The starting design is a 63-residue minibinder that lays its third and fourth helices against a nucleotidyltransferase from Bacteroidota. All the structures here are computed, and every effect on binding is judged from those models rather than measured.

Target: MDYLKINFEAMRFGPMRPTFDALERTFRKFNIDFYLIGAFARDLWLNHLEVLPERRTTLDVDFCVYIKSQQDFHALKLHLSQEEKFIADDEPYRMHAPDQTIIDLIPFGGIEQGHSVYLDGNPPMELSVFGNLQVLEHAEEIYLNDQTFKVCTLPGLCILKLIASHEKPERLEKDLGDFYYILDNYFEIAADTLYNGNHDDLIDNDFDPHVAAAKVLGRQLLPILKESSALATLFKRILNKLLGRFNAGEIDEMYVYEPNDLQIKRLKLISSLLGEIDGSVESFTGKN

Starting design: SREVKRTLREIAEAGLSPEEIREALEELLDETDDRRDRLAITFILKYLERNGDGINAVILAFA

Modelled complex:
Amino acid sequence: MDYLKINFEAMRFGPMRPTFDALERTFRKFNIDFYLIGAFARDLWLNHLEVLPERRTTLDVDFCVYIKSQQDFHALKLHLSQEEKFIADDEPYRMHAPDQTIIDLIPFGGIEQGHSVYLDGNPPMELSVFGNLQVLEHAEEIYLNDQTFKVCTLPGLCILKLIASHEKPERLEKDLGDFYYILDNYFEIAADTLYNGNHDDLIDNDFDPHVAAAKVLGRQLLPILKESSALATLFKRILNKLLGRFNAGEIDEMYVYEPNDLQIKRLKLISSLLGEIDGSVESFTGKN
Amino acid sequence: SREVKRTLREIAEAGLSPEEIREALEELLDETDDRRDRLAITFILKYLERNGDGINAVILAFA
Repeated sequence: MDYLKINFEAMRFGPMRPTFDALERTFRKFNIDFYLIGAFARDLWLNHLEVLPERRTTLDVDFCVYIKSQQDFHALKLHLSQEEKFIADDEPYRMHAPDQTIIDLIPFGGIEQGHSVYLDGNPPMELSVFGNLQVLEHAEEIYLNDQTFKVCTLPGLCILKLIASHEKPERLEKDLGDFYYILDNYFEIAADTLYNGNHDDLIDNDFDPHVAAAKVLGRQLLPILKESSALATLFKRILNKLLGRFNAGEIDEMYVYEPNDLQIKRLKLISSLLGEIDGSVESFTGKN
Repeated sequence: SREVKRTLREIAEAGLSPEEIREALEELLDETDDRRDRLAITFILKYLERNGDGINAVILAFA
């Protein structure tokens, strides 16, 4: 918890401060609940700032925003353009701050039809937001100088990344890579939890820190997955596909590959995570 | 790092008392700048404070 506040201060009061101030003013003006997601949220949790990939010179910041209607979403973007000098992108969820920061505003909530939001853009777009309601219900709240930010948790990001990777083949490499980054580095989060006595069963003579962390992650996913049996079923199905467990006679080429040494280690982590989900709660099937 | 991992293995295999282990780990921590290596050493030290049983297995898990 203290690391999240320290990292948030460092990021918020750095070169992005004017952009965050403008967004906070706007979200407060419209009474919009907003949630930090994506790589920015991930880096807040992992107690370090990631430099953008070499193909980019600006930081991308992703938000989910709880929006009642298309009209409200349009009004939000119009205000950012007219009053805060943001520039709309061709992608309807994307805006460019005056400092050139790329801001994605992913609407969810009352604006949804089914598990999707239909955005009037150029071109028009269907945006899947499956899982956002459940994941962001569990977001962590940061108070700083009587202002509040909500940050998607790392377990929550794992759900969103795997769902996105499953839904769009063009996103598979990027979003699956983001999931693997969290999984591979989860010991940084789990260390405090492991030695505090809540997971003593995971520290035995065969202790593997990365396996133990993957099991902690599985246990932390349970409260979120209990919110929706459909979400839990899909999430487990994706993990099984990553483990090479397909239905008889059905192969999804997106998940077929010959693993190298790193990927073999990841398969062990995925299996460990899944074991905590499969064996823990029968009540998954009782929730819609 | 490989150097920290080698030192951890040496500590676990040296037949040290819990006090000697703690002192060796504290010295290693003072010499270590890498964030992940420091996390590992700090984890071992905190585990040792709470439970000395099986400490060498825990050390070797990071080696």

At the centre, binder Phe43 rests on a largely hydrophobic patch formed by target Phe187, Ala191, Leu194, Tyr195 and Phe207. The binder's Leu39, Lys46 and Tyr47 flank it, while Val58, Ala61 and Phe62 on the fourth helix cover the target's Phe207 and Pro209 between them. At one end, binder Arg35 and Arg36 form salt bridges with target Glu188. At the other, binder Arg50 pairs with target Asp200 and hydrogen-bonds to the backbone of Tyr195.

In our computational screen, Phe43Arg+Arg50Asn is predicted to weaken binding greatly. The variant has no reliable placement on the target. One swap puts a charge where a ring met the hydrophobic patch, and the other removes the partner of target Asp200. Either could be responsible, and the starting sequence remains the working design.

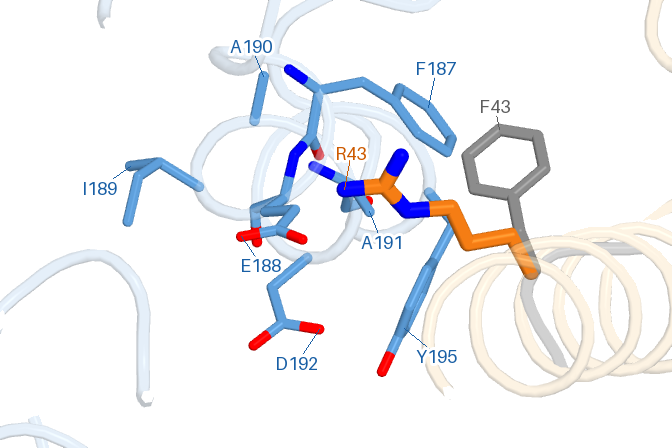
Phe43Arg laid onto the earlier pose near target Phe187, Ala191 and Tyr195, with the old side chain gray, the new one orange and target residues blue. These views use one predicted model apiece and draw its polar contacts as dashes; the text counts only contacts that most of the models share.

Set against the working design, Leu39Lys+Phe62Met is expected to bind far more weakly. Lys39 keeps leucine's contact with target Glu188 but loses Phe187, and binder Arg35 loses its salt bridge. Met62 reaches the same target residues as the ring it replaces. Poorer cover of Phe187 is a plausible cause, though the swaps cannot be separated, and both are dropped.

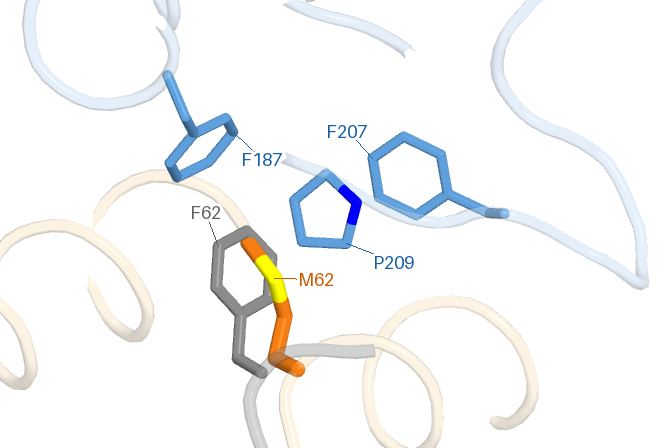
Phe62Met beside target Phe187, Phe207 and Pro209.

Arg22Gly+Leu39Phe is likely beneficial for binding, relative to the working design. Position 22, on the binder's second helix, makes no lasting target contact with either residue. Phe39 keeps target Phe187 and Glu188 and adds Ala191, while binder Tyr47 gains target Tyr195 and binder Arg36 gives up its polar contacts. Broader hydrophobic cover may help, but neither swap is tested alone here. Both enter the working design.

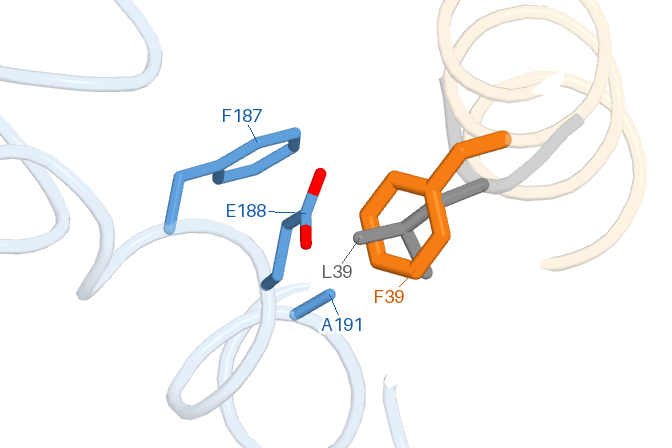
Leu39Phe beside target Phe187, Glu188 and Ala191.

If Phe39Arg is made, binding is likely to be poorer. The arginine forms a salt bridge with target Glu188, as binder Arg36 now does too, but it leaves Phe187, and binder Arg35 loses its own bridge. As with lysine, a positive charge here engages the acid and abandons the aromatic ring, apparently a bad trade. Phe39 stays.

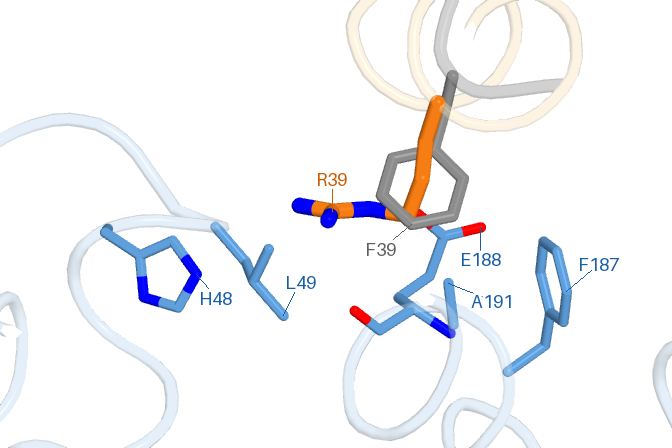
Phe39Arg beside target Phe187, Glu188 and Ala191.

The Phe43Ile+Arg50Asn variant shows sharply reduced binding in the prediction. The model cannot settle on a bound arrangement. Isoleucine is hydrophobic, but it is shorter and branched, and may not span the patch as phenylalanine does. Because Arg50Asn again comes with it, the blame stays unassigned, and neither swap is kept.

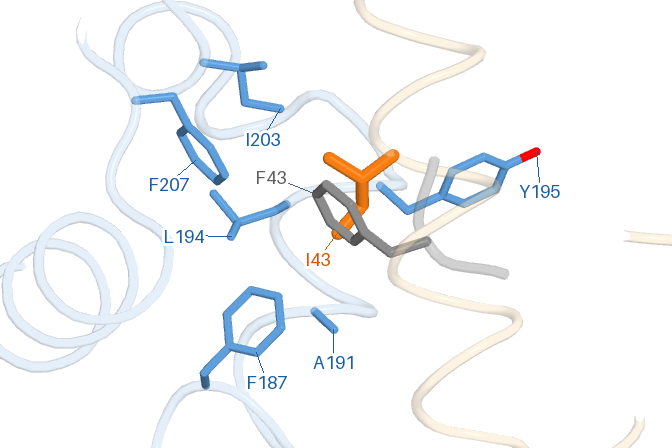
Phe43Ile among target Phe187, Ala191, Leu194, Tyr195 and Phe207.

Our screen predicts that Lys46Met+Arg50Glu weakens binding severely. Again no trustworthy complex emerges. Lys46 had lain against target Tyr195, and Glu50 would bring a negative charge close to target Asp200. Repulsion is a reasonable guess, although the methionine may contribute. The working design is unchanged.

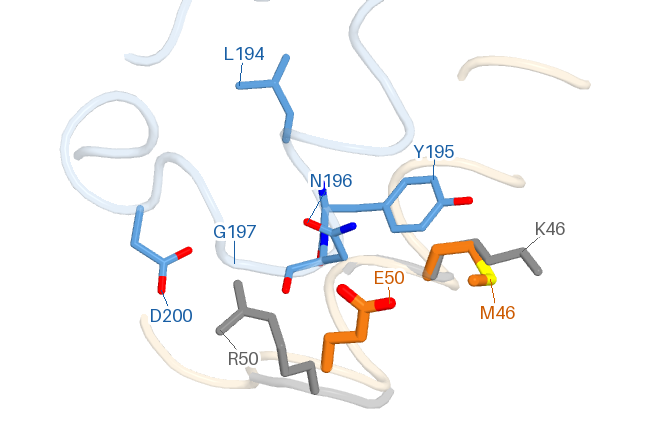
Lys46Met+Arg50Glu laid onto the earlier pose near target Tyr195, Asn196 and Asp200.

The Arg50Tyr variant and the working design are modelled as binding about equally well. Tyrosine gives up the salt bridge to target Asp200 and the backbone hydrogen bond, and lies against Tyr195 and Asn196. So the bridge appears dispensable, at least when a large side chain offers packing in its place. With nothing gained, Arg50 stays.

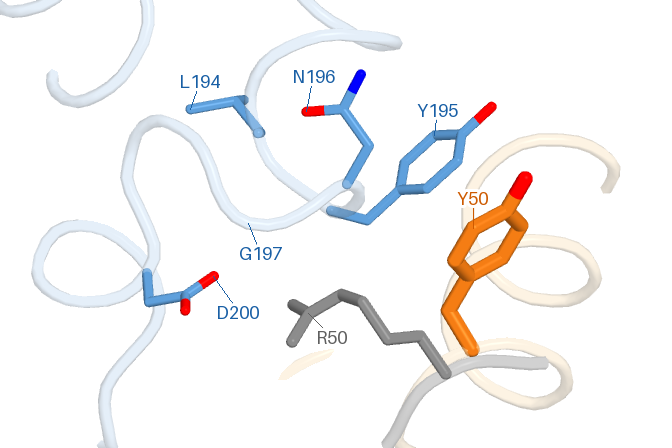
Arg50Tyr beside target Tyr195, Asn196 and Asp200.

Phe39Val is likely about neutral for binding, relative to the working design. Valine only grazes the target residues that the ring covered, while binder Arg35 and Arg36 find other partners, including target His48, Val51 and Asn185. That rearrangement may compensate. Position 39 seems to tolerate a small hydrophobe better than a charge, which cautions against crediting the earlier gain to ring size alone. Phe39 is retained.

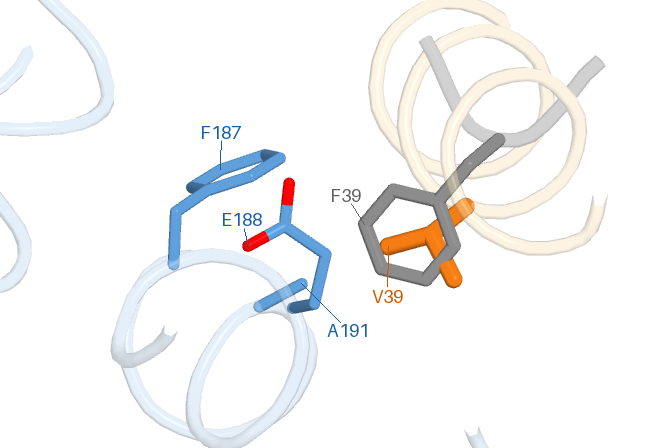
Phe39Val beside target Phe187, Glu188 and Ala191.

With Gly54Phe, binding is likely to be better. The glycine, in the loop between the binder's third and fourth helices, had no stable contact with the target. The new ring lies along the target loop at Ile203, Asp204 and Asn205, and binder Lys46 gains a hydrogen bond to Tyr195, although binder Phe62 slips off Phe207. The gain probably comes from covering unused surface, and Phe54 joins the working design.

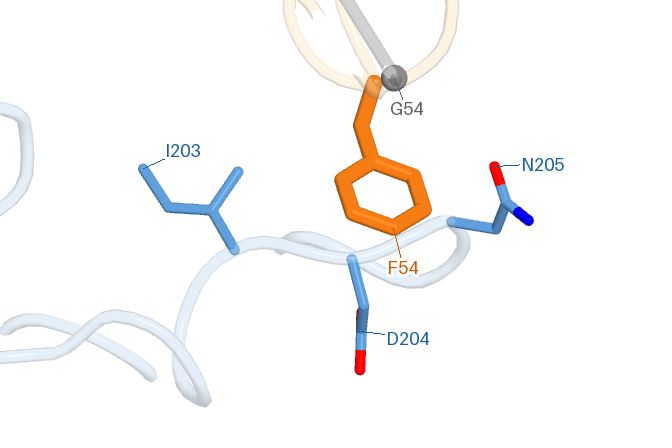
Gly54Phe beside target Ile203, Asp204 and Asn205.

The Phe62Ser variant shows a large drop in predicted binding. Phe62 had rested against target Phe187 and Pro209, and with serine the binder has no dependable docking position. A small polar residue may leave a gap at this hydrophobic edge or unsettle the fourth helix itself. Phe62 stays.

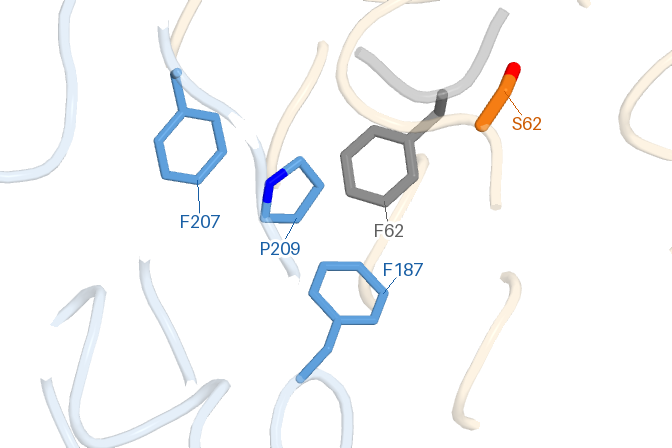
Phe62Ser near target Phe187, Phe207 and Pro209.

In the screen, Phe43Met+Tyr47Phe is predicted to weaken binding markedly. Met43 holds only target Ala191, losing Phe187, Leu194, Tyr195 and Phe207. Phe47 keeps Ile203 and picks up Leu194, while binder Arg35 and Lys46 lose polar contacts. The emptied central patch is the likelier cause, though the missing tyrosine hydroxyl is not tested separately. Neither swap is carried forward.

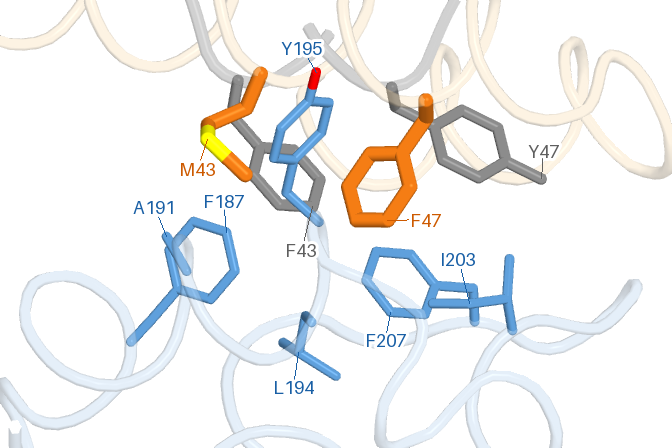
Phe43Met+Tyr47Phe among target Phe187, Ala191, Leu194, Tyr195, Ile203 and Phe207.

Compared with the working design, the Phe54Ser variant is expected to bind more weakly. Serine just brushes target Ile203 and Asp204 and no longer reaches Asn205. Together with the original glycine, this suggests that the position needs bulk to reach the target loop, polar though much of that loop is. Phe54 remains.

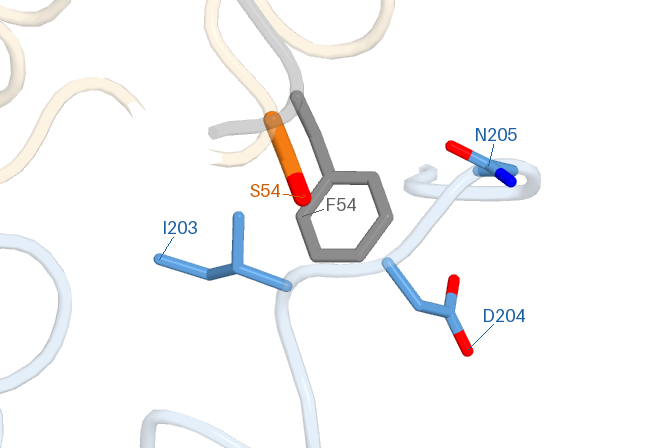
Phe54Ser beside target Ile203, Asp204 and Asn205.

Relative to the working design, Ala14Gly+Ala40Tyr is likely to benefit binding. Position 14, on the first helix, stays clear of the target, whereas Tyr40 reaches target Phe187, which alanine did not. Binder Arg35 moves from Glu188 to the backbone of target Glu50, binder Arg36 takes up Glu188 and Val51, and Lys46 loses its hydrogen bond. The added aromatic contact is the natural explanation, but it is not isolated. Both swaps go into the working design.

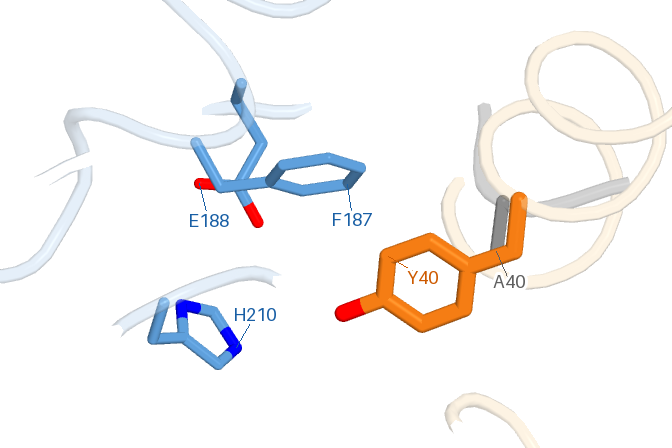
Ala40Tyr near target Phe187, Glu188 and His210.

If Phe62Trp is made, binding is likely to be comparable. Phe62 here touches target Phe187, Phe207 and Pro209, yet tryptophan holds none of them consistently. Binder Tyr40 extends to Pro209, and Arg35 replaces Arg36 at target Glu188. The contacts do not fully explain why this is tolerated when serine was not. Tyr40, absent then, may cover for the loss, or bulk at 62 may support the binder's own fold. Phe62 is kept.

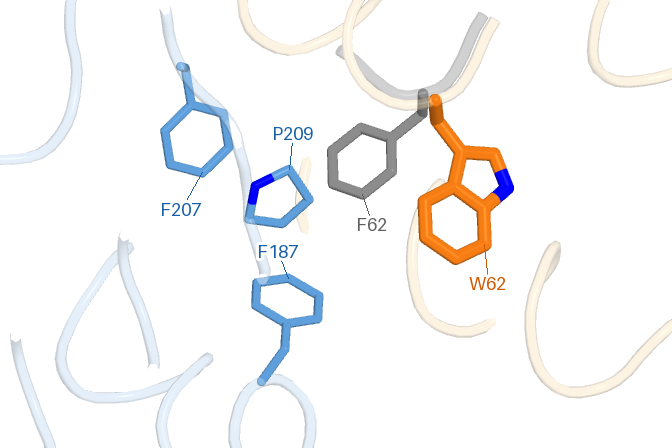
Phe62Trp near target Phe187, Phe207 and Pro209.

The best design of the run therefore carries Ala14Gly+Arg22Gly+Leu39Phe+Ala40Tyr+Gly54Phe. It is predicted to bind far better than the start, with a confidently modelled interface.

Final design: SREVKRTLREIAEGGLSPEEIGEALEELLDETDDRRDRFYITFILKYLERNGDFINAVILAFA

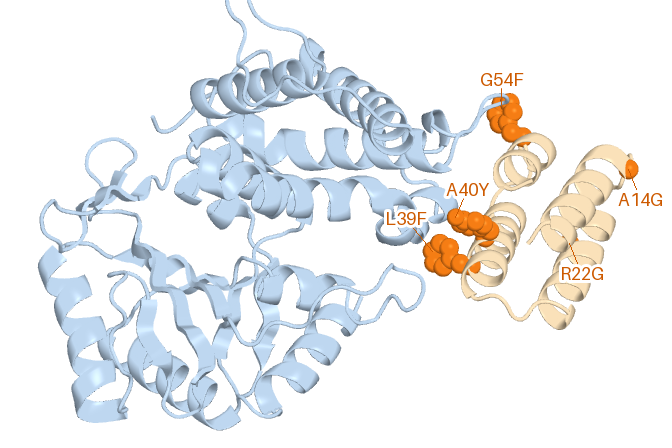
The whole final complex, with the target pale blue, the binder pale orange and the side chains that differ from the start as orange spheres.

For this target, the predictions favor broad hydrophobic cover of the patch running from its Phe187 to its Phe207. On the binder, that means phenylalanine at 43, since every replacement fared badly, though always alongside a second swap. Around it they favor an uncharged hydrophobe at 39, tyrosine at 40 against target Phe187, a large aromatic at 62, and phenylalanine at 54 to reach the target loop from Ile203 to Asn205. Binder Lys46 and Tyr47 line target Tyr195 and Ile203, and position 50 accepts either arginine or tyrosine. Binder Arg35 and Arg36 trade partners readily around target Glu188, so no particular salt bridge there looks essential.

The predictions argue against a positive charge at binder position 39 and against serine at 54 or 62. Less certainly, since these were only tried in pairs, they also disfavor asparagine or glutamate at 50.